How a three-helix minibinder sits on an SMP-30/gluconolactonase/LRE family protein, and what each substitution did

The target is an SMP-30/gluconolactonase/LRE family protein from Nocardiaceae, and the chain shown may be only one domain of it. Every structure and every binding effect described here was computed; nothing was measured at the bench.

Target sequence: MVPRSEGLTLSADGRAVYTDDLFTGQIIRVPLDSPDQWTVVATLPGALPGPDDLTASQDGALYVAAHLEGAVYRVDPDTGAACAIATGLSGGWTGPSSVRIGPHGEGWALYATAFDGTLRRQIPPARVDLAPARGH

Starting binder, 74 residues: MSEEEWERIAYRVTGLAYEIIDLFKKGGKLKEEDREEIRRKIAELKEAAEEVKDDEELRRQIENLIANYEENLQ

Structure prediction before any mutation:
């Protein structure tokens, strides 16, 4: 079955593409040199995550807008760990649909937009390296 | 409820939710026929919420979607 993909980002090392499946909440790695060897690297834990856009940081973590749930997740594609770093963002029409890493002060922050045009900013905890993957 | 029943409900809700989003995305002022179609799909979401028996988180998420769409339909 072909995933119902809503987002796409290049892996930090440039060897794969990550995407998600709107219906299953799965995060999928597609190797560029062998796309038919795709794998599920994580599944978002929410009941109706409805993942949309995602982006990668330089350290290889993925940040996923869970549009229907109204959350943003950080995913470690090597271990499959997924944790919500923002919740309660209202799901549905006003839910986060796009996510990107952008500058904030001397560091970086995560920016999420919704279809209604709202913009939200999330400052990472000190131990999180949010620097964007090179080539993004 | 069974895993298969859970998956069926979740799949149906996800599809309905995005069909509603696509109607909102038409831009401008919604035509009355689009508003009626959104209302019909919201009714289907309410039916799906009533089908959820033993998963309070799933029911709450469906109800949150319903509330969000109704608020933005007005």
């Amino acid at each position: 079955m072909v995933p119902r993909s809503e987002g796409l980002t290049l892996s930090a090392d440039g060897r794969a593409v990550y995407t998600d499946d709107l219906f299953t909440g799965q995060i999928i790695r597609v190797p560029l040199d062998s796309p038919d060897q795709w794998t599920v690297v994580a599944t978002l834990p929410g009941a109706l995550p409805g993942p949309d856009d995602l982006t990668a940081s330089q350290d290889g973590a993925l940040y996923v807008a869970a549009h229907l749930e109204g959350a943003v997740y950080r995913v470690d594609p090597d271990t499959g760990a997924a944790c919500a770093i923002a919740t309660g963002l209202s799901g549905g029409w006003t839910g986060p649909s796009s996510v990107r890493i952008g500058p904030h002060g001397e560091g970086w922050a995560l920016y999420a937009t919704a279809f209604d045009g709202t913009l939200r900013r999330q400052i990472p905890p000190a131990r999180v390296d949010l620097a964007p993957a090179r080539g993004h | 409820m069974s895993e298969e029943e859970w998956e069926r409900i979740a799949y149906r809700v996800t599809g309905l939710a995005y069909e509603i989003i696509d109607l909102f995305k038409k831009g401008g002022k919604l035509k009355e026929e689009d508003r009626e179609e959104i209302r019909r799909k919201i009714a289907e979401l309410k039916e799906a919420a009533e089908e959820v028996k033993d998963d309070e988180e799933l029911r709450r998420q469906i109800e949150n979607l319903i509330a969000n769409y109704e608020e933005n339909l007005q």

The starting design was a small helical protein that used two of its three helices to grip the target. The surface it covered was made almost entirely of loops: L22 and F23, A47 and L48, H67 and L68, the stretch from G91 to T94, and F115. In the model, helix 1 of the binder ran across most of this surface. W6 touched A47, Y11 touched F23, V13 touched L48, and T14 reached L22, F23 and L68. Further along, A17 and Y18 met L68, while I21, F24 and K25 gathered around W93. Helix 3 of the binder lay alongside, with L58 and Q61 near A47 and L48, L65 on L68, and N68, Y69 and N72 at the G91 to T94 loop. N68 stood out as a polar anchor, with its side chain hydrogen-bonded to the backbone of G91 and W93 and also to T94. Each design below was compared with the working design at that point.

1. This design carried one substitution, F24I, on helix 1 of the binder. What F24I did to predicted binding was leave it about as it was, so the starting design remained the working design. F24 had lain against the target's W93, and I24 still did. Around it, I21 and K25 lost their contacts with W93, while L30 and L73 picked up new ones. A likely reading is that W93 offers a broad greasy face that an aliphatic side chain can cover as well as an aromatic one.

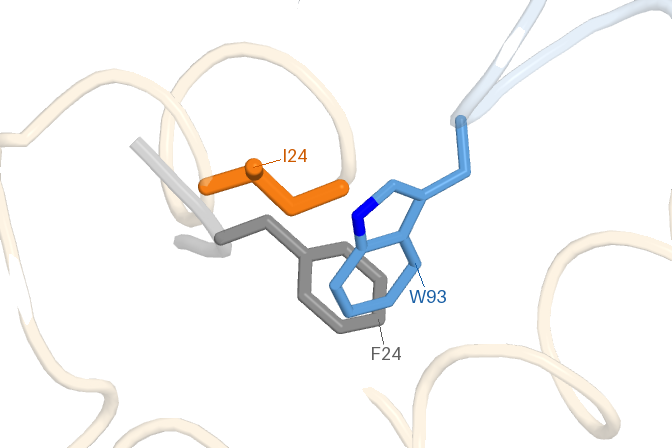
Close-up of F24I beside W93 of the target, with the old side chain in gray, the new one in orange and the target in blue. Here and below, any dashes link polar atoms that lie close in one sampled model; some don't hold up in repeat predictions, and the text doesn't count them.

2. Two helix 1 substitutions came together here, Y18W and D22Y. Once they were introduced, the binder became neither a clearly tighter nor a clearly weaker one by prediction, and the working design stayed put. Y18 had touched L22, H67 and L68 and hydrogen-bonded to H67. W18 gave up that bond but made one to the target's E6, and it also reached D52. Trading one polar contact for another may be why little changed. Residue 22 had no steady target contact before or after.

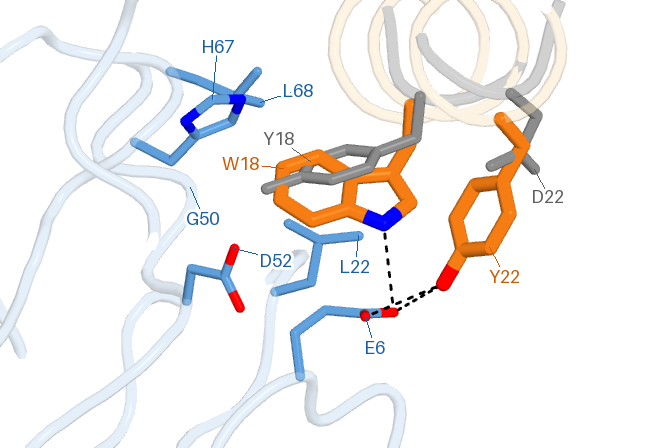
Close-up of Y18W and D22Y, with E6, L22, G50, D52, H67 and L68 of the target.

3. Next came A17R on helix 1 with L58I on helix 3. Swapped into the working design, the pair greatly impaired predicted binding, and it was not carried forward. A17 had rested on L68, and L58 on A47 and L48; with both changed, the model no longer settled on a dependable arrangement. A long, charged arginine is a poor match for a small site beside a leucine, so A17R is the likelier culprit, but L58I was never tested apart from it.

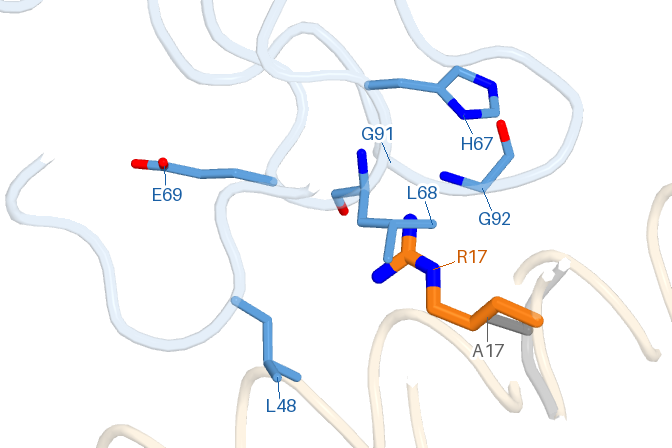
Close-up of A17R, laid onto the earlier design's pose, near L48, H67, L68, E69, G91 and G92 of the target.

4. The same position was then given a much smaller change, A17S. Binding to the target rose, per model, and A17S became part of the working design. S17 kept the contact with L68 that A17 had made, and the only listed loss was I21's contact with H67. Serine is nearly as small as alanine, which probably explains why it was tolerated; the contacts do not show why it was better.

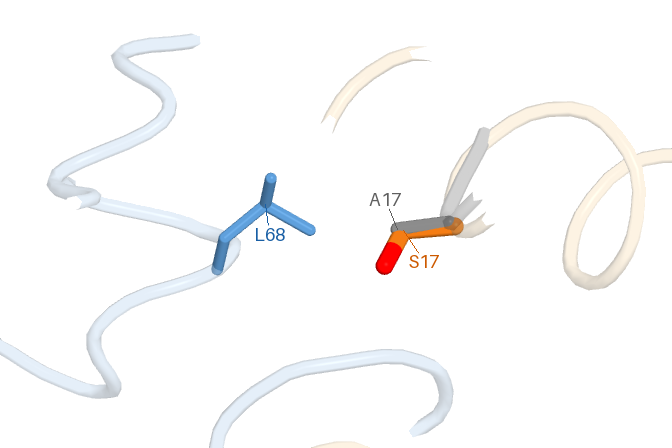
Close-up of A17S beside L68 of the target.

5. Y18W was now tried alone, on the binder that carried S17. The variant's predicted affinity for the target decreased, so Y18 stayed. W18 kept L22, H67 and L68 and added D52 and F115, but the hydrogen bond to H67 was gone, and neighboring S17 lost its contact with L68. Unlike in the earlier pairing with D22Y, no bond to E6 took its place. That uncompensated polar loss is a plausible reason for the drop.

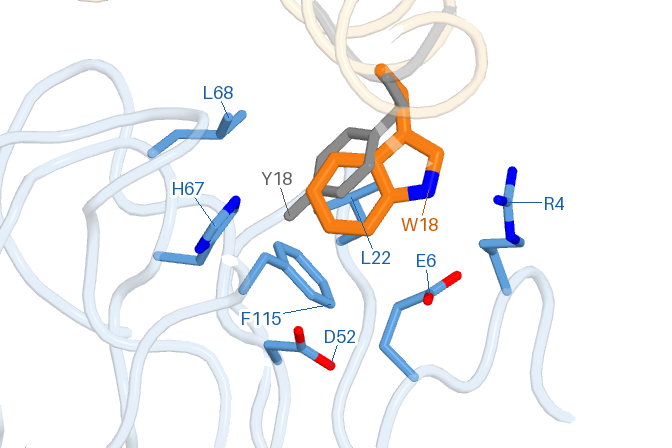
Close-up of Y18W, with R4, E6, L22, D52, H67, L68 and F115 of the target.

6. This design combined E7R and Y18F, both on helix 1. It was predicted to bind more strongly than the working design, and both substitutions were carried forward. Residue 7 had no steady target contact as either glutamate or arginine. F18 lost the hydrogen bond to H67 but stayed on L22, H67 and L68 and added G50, while I21 gained G92. Phenylalanine suits this largely nonpolar surface, yet the two changes were not separated, so neither can claim the gain.

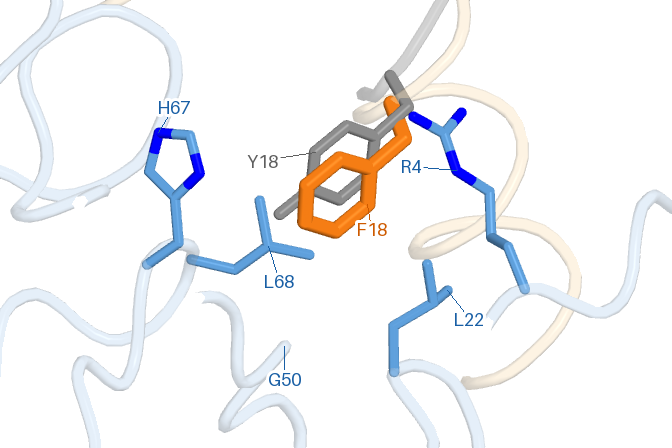
Close-up of Y18F, with R4, L22, G50, H67 and L68 of the target.

7. T14W put the largest side chain at a central helix 1 position. What T14W did to predicted binding was weaken it severely, and T14 was kept. T14 had fitted among L22, F23 and L68 of the target, touching all three. With tryptophan there, the model found no reliable pose. Sheer bulk is the simplest explanation: a site closely lined on three sides probably had no room for a double ring.

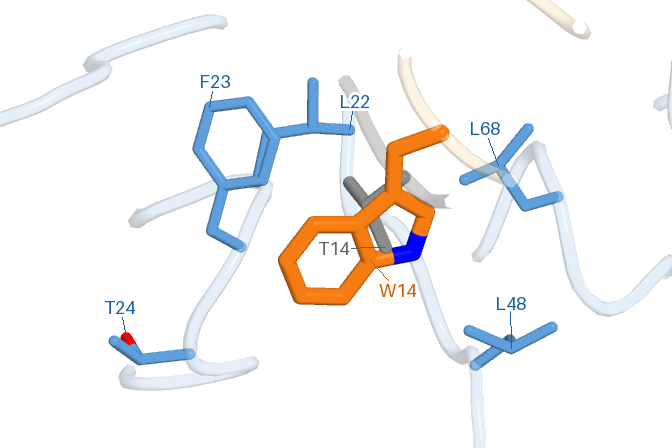
Close-up of T14W, with L22, F23, T24, L48 and L68 of the target.

8. F18V trimmed the aromatic ring at position 18 to a short branched side chain. Once F18V was introduced, the binder became neither tighter nor weaker to any clear degree, by prediction, and F18 remained. F18 had touched L22, G50, H67 and L68, whereas V18 held only L22. The contacts do not explain why losing so much coverage cost so little.

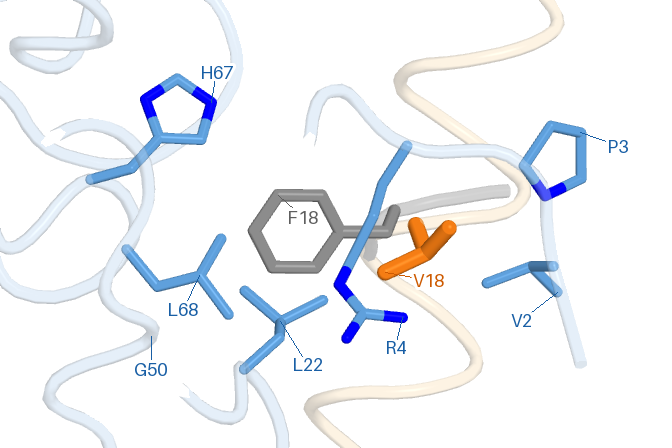
Close-up of F18V, with V2, P3, R4, L22, G50, H67 and L68 of the target.

9. Two helix 1 substitutions placed acids at the interface, Y11E and K25E. Swapped into the working design, they greatly impaired predicted binding and were dropped. Y11 had rested on F23 of the target. K25 had touched W93 and F115, with its positive charge near the target's R4. Neither new residue could be placed with confidence. Putting a charged carboxylate against F23 in place of an aromatic ring is a reasonable suspect, though this design alone could not separate the two changes.

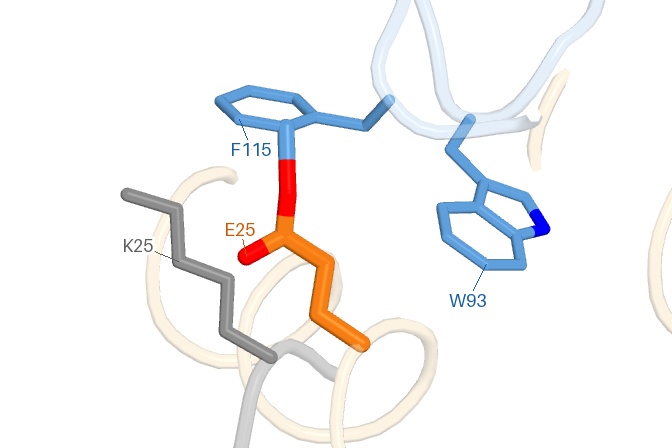
Close-up of K25E beside W93 and F115 of the target.

10. Here Y11V on helix 1 was joined by N72V on helix 3. Binding to the target dropped sharply, per model, and both original residues stayed. V11 still touched F23 and V72 still touched W93, so the direct contacts survived in name. The losses lay elsewhere: I21 let go of G92, L65 of L68, and N68 no longer hydrogen-bonded to the backbone of G91. Valine covers less surface than tyrosine, which may have contributed, but the blame cannot be divided.

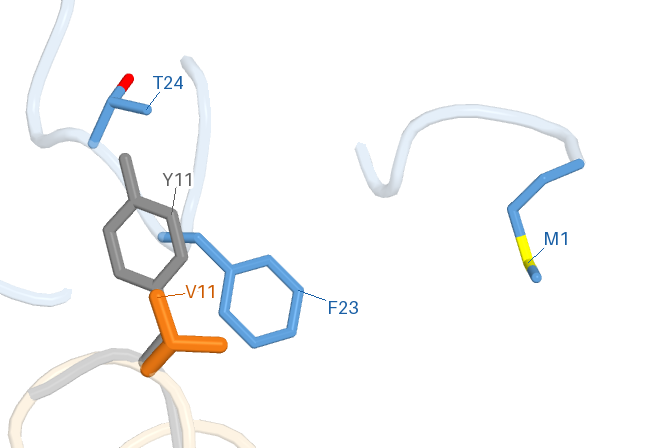
Close-up of Y11V, with M1, F23 and T24 of the target.

11. This design paired G15E on helix 1 with N68E on helix 3. The variant's predicted affinity for the target decreased, and neither change was kept. G15 had scarcely met F23, while E15 rested on it. E68 still hydrogen-bonded to T94 and to the backbone of W93, added the backbone of T94, and lost that of G91. L65 also came away from L68. A charged carboxylate in place of a neutral amide may have suited this loop less well, although G15E could share the responsibility.

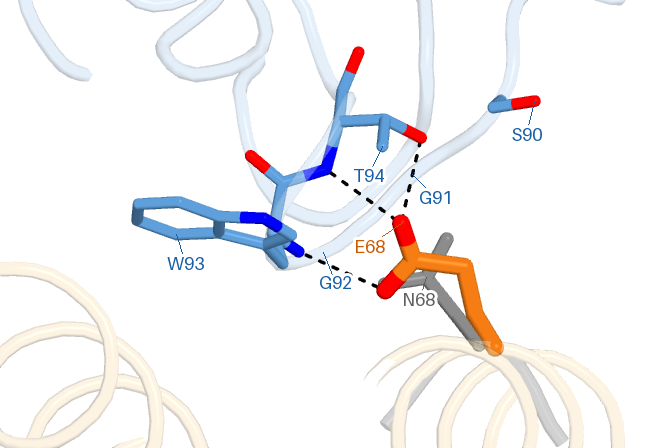
Close-up of N68E, with S90, G91, G92, W93 and T94 of the target.

12. W6R and K25E were introduced together on helix 1. This binder was predicted to bind about as strongly as the working design, which therefore stood. W6 had touched A47, and R6 had no steady contact at all. E25 kept both W93 and F115. The W6 contact was apparently not essential, unless K25E offset its loss, perhaps by easing the like-charge closeness to R4. The result also made K25E a less likely cause of the earlier failure alongside Y11E.

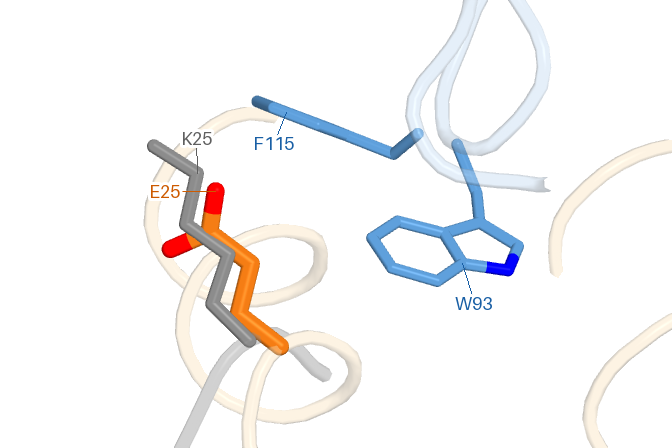
Close-up of K25E beside W93 and F115 of the target, in the design that also carried W6R.

13. N68Q lengthened the polar side chain on helix 3 while keeping its amide. What N68Q did to predicted binding was weaken it greatly, so N68 stayed. Q68 still hydrogen-bonded to T94 and to the backbone of G91 and W93, and even added the backbone of T94. It lost its contact with G92, and L65 lost L68. The hydrogen bonds cannot explain the drop; the extra length, at a site that fitted the shorter asparagine, is the likely problem.

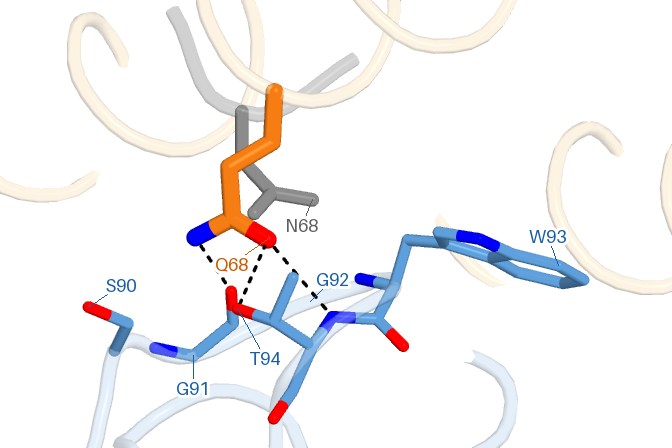
Close-up of N68Q, with S90, G91, G92, W93 and T94 of the target.

14. G15M on helix 1 came with Y69R on helix 3. Once both were introduced, the binder became a far weaker one by prediction, and the working design was unchanged. G15 had only grazed F23, while Y69 had rested on G92 and W93. No trustworthy pose emerged for either replacement. Methionine brought bulk where there had been no side chain, and arginine brought charge where there had been an aromatic ring. Either could have done the damage.

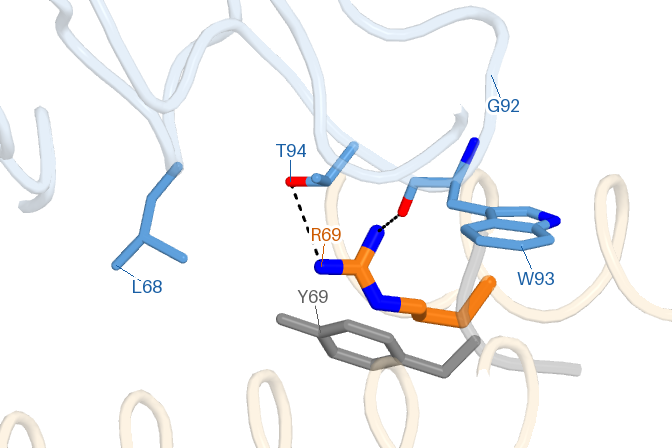
Close-up of Y69R, with L68, G92, W93 and T94 of the target.

15. Two helix 1 residues were made smaller, V13A and F24V. Swapped into the working design, the pair boosted predicted binding, and both were carried forward. A13 only grazed L48, where V13 had rested on it. V24 stayed on W93, and L30, I38 and L73 joined it there, while I21 and K25 left W93 and N68 lost G92. Smaller side chains perhaps let more of the binder close around the tryptophan, but the two effects were not separated.

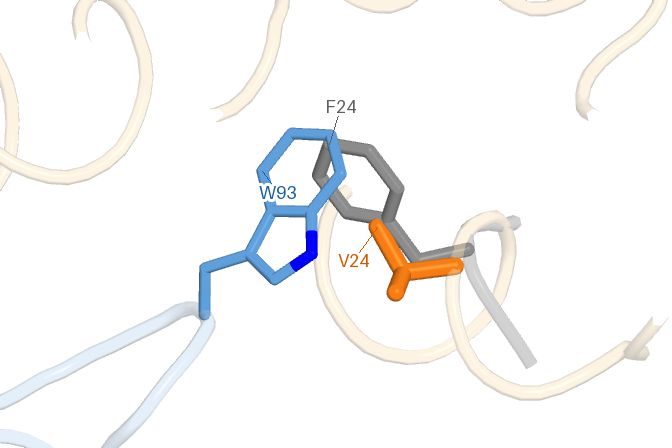
Close-up of F24V beside W93 of the target.

16. I21D on helix 1 was combined with Q61T on helix 3. Binding to the target dropped steeply, per model, and the pair was rejected. I21 had touched H67, G92 and F115; D21 hydrogen-bonded to H67 and kept F115 but lost G92. T61 stayed on L48 without Q61's hydrogen bond to its backbone. An acid among largely nonpolar neighbors is a probable cause, with the lost Q61 bond as a possible second one.

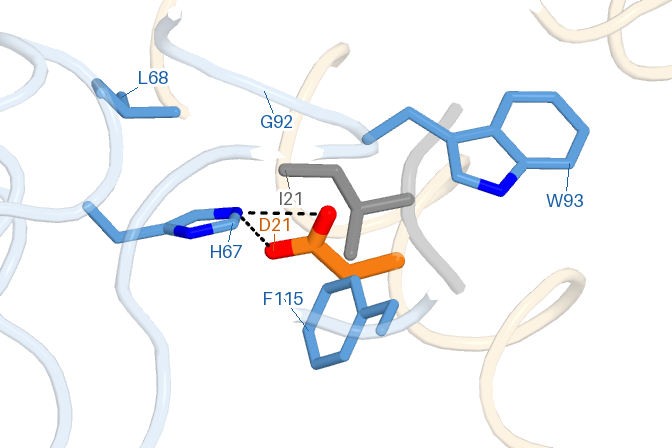
Close-up of I21D, with H67, L68, G92, W93 and F115 of the target.

17. F18W returned tryptophan to position 18, this time replacing phenylalanine. The variant's predicted affinity for the target increased, and W18 entered the working design. It kept L22, H67 and L68, gave up G50, and reached E6 and D52. Q61 lost its hydrogen bond to the backbone of L48. Here there was no tyrosine hydrogen bond to give up, and S17 kept L68, so the wider ring could plausibly add coverage at less cost than before.

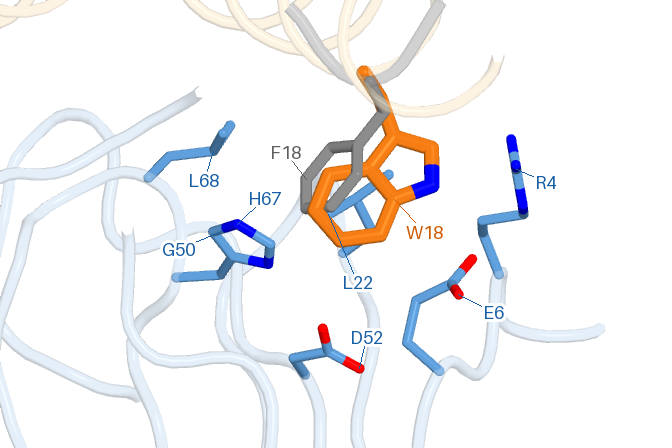
Close-up of F18W, with R4, E6, L22, G50, D52, H67 and L68 of the target.

That made the design with E7R, V13A, A17S, Y18W and F24V the overall best, predicted to be a far stronger binder than the starting one.

Final binder: MSEEEWRRIAYRATGLSWEIIDLVKKGGKLKEEDREEIRRKIAELKEAAEEVKDDEELRRQIENLIANYEENLQ

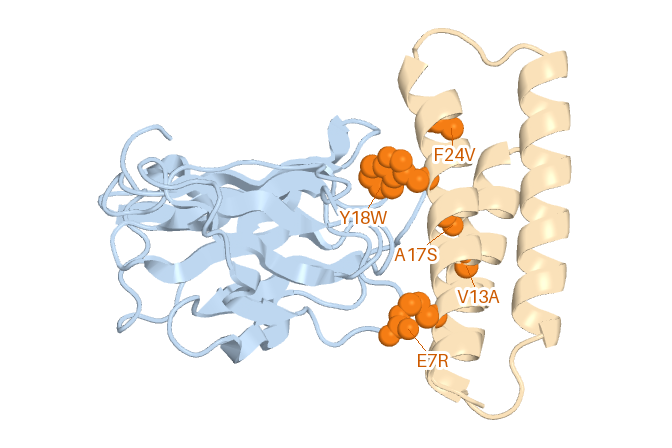
The whole final complex, with the target in pale blue, the binder in pale orange, and the side chains that differ from the start as orange spheres.

What does this target want from a binder? The predictions favor a mostly nonpolar helix 1 laid over the loops, with helix 3 supplying a precise polar anchor. At position 14, keep a small side chain among L22, F23 and L68, since tryptophan alone was costly. At 17, stay small: serine was favored over alanine, and arginine appeared only in a failed pair. At 24, aliphatic residues did at least as well as phenylalanine against W93, though valine's gain came alongside V13A. At 68, asparagine looked hard to replace: glutamine failed alone, and glutamate fell short in a pair.

Position 18 depended on its surroundings. Tryptophan was predicted to help when it replaced phenylalanine in the later binder, but not when it replaced tyrosine earlier, so a rejected residue may deserve another look once its neighbors have changed. Keeping the aromatic ring at 11, against F23, and the nonpolar side chain at 21, near H67 and G92, seems prudent, as does keeping Y69 on G92 and W93; the evidence there comes only from paired changes. Positions 6 and 25 looked more forgiving. Above all, avoid bulk where the fit is close and acids against the greasy patches, and don't judge a substitution by its contact list alone: N68Q kept its hydrogen bonds and still fared badly in the model.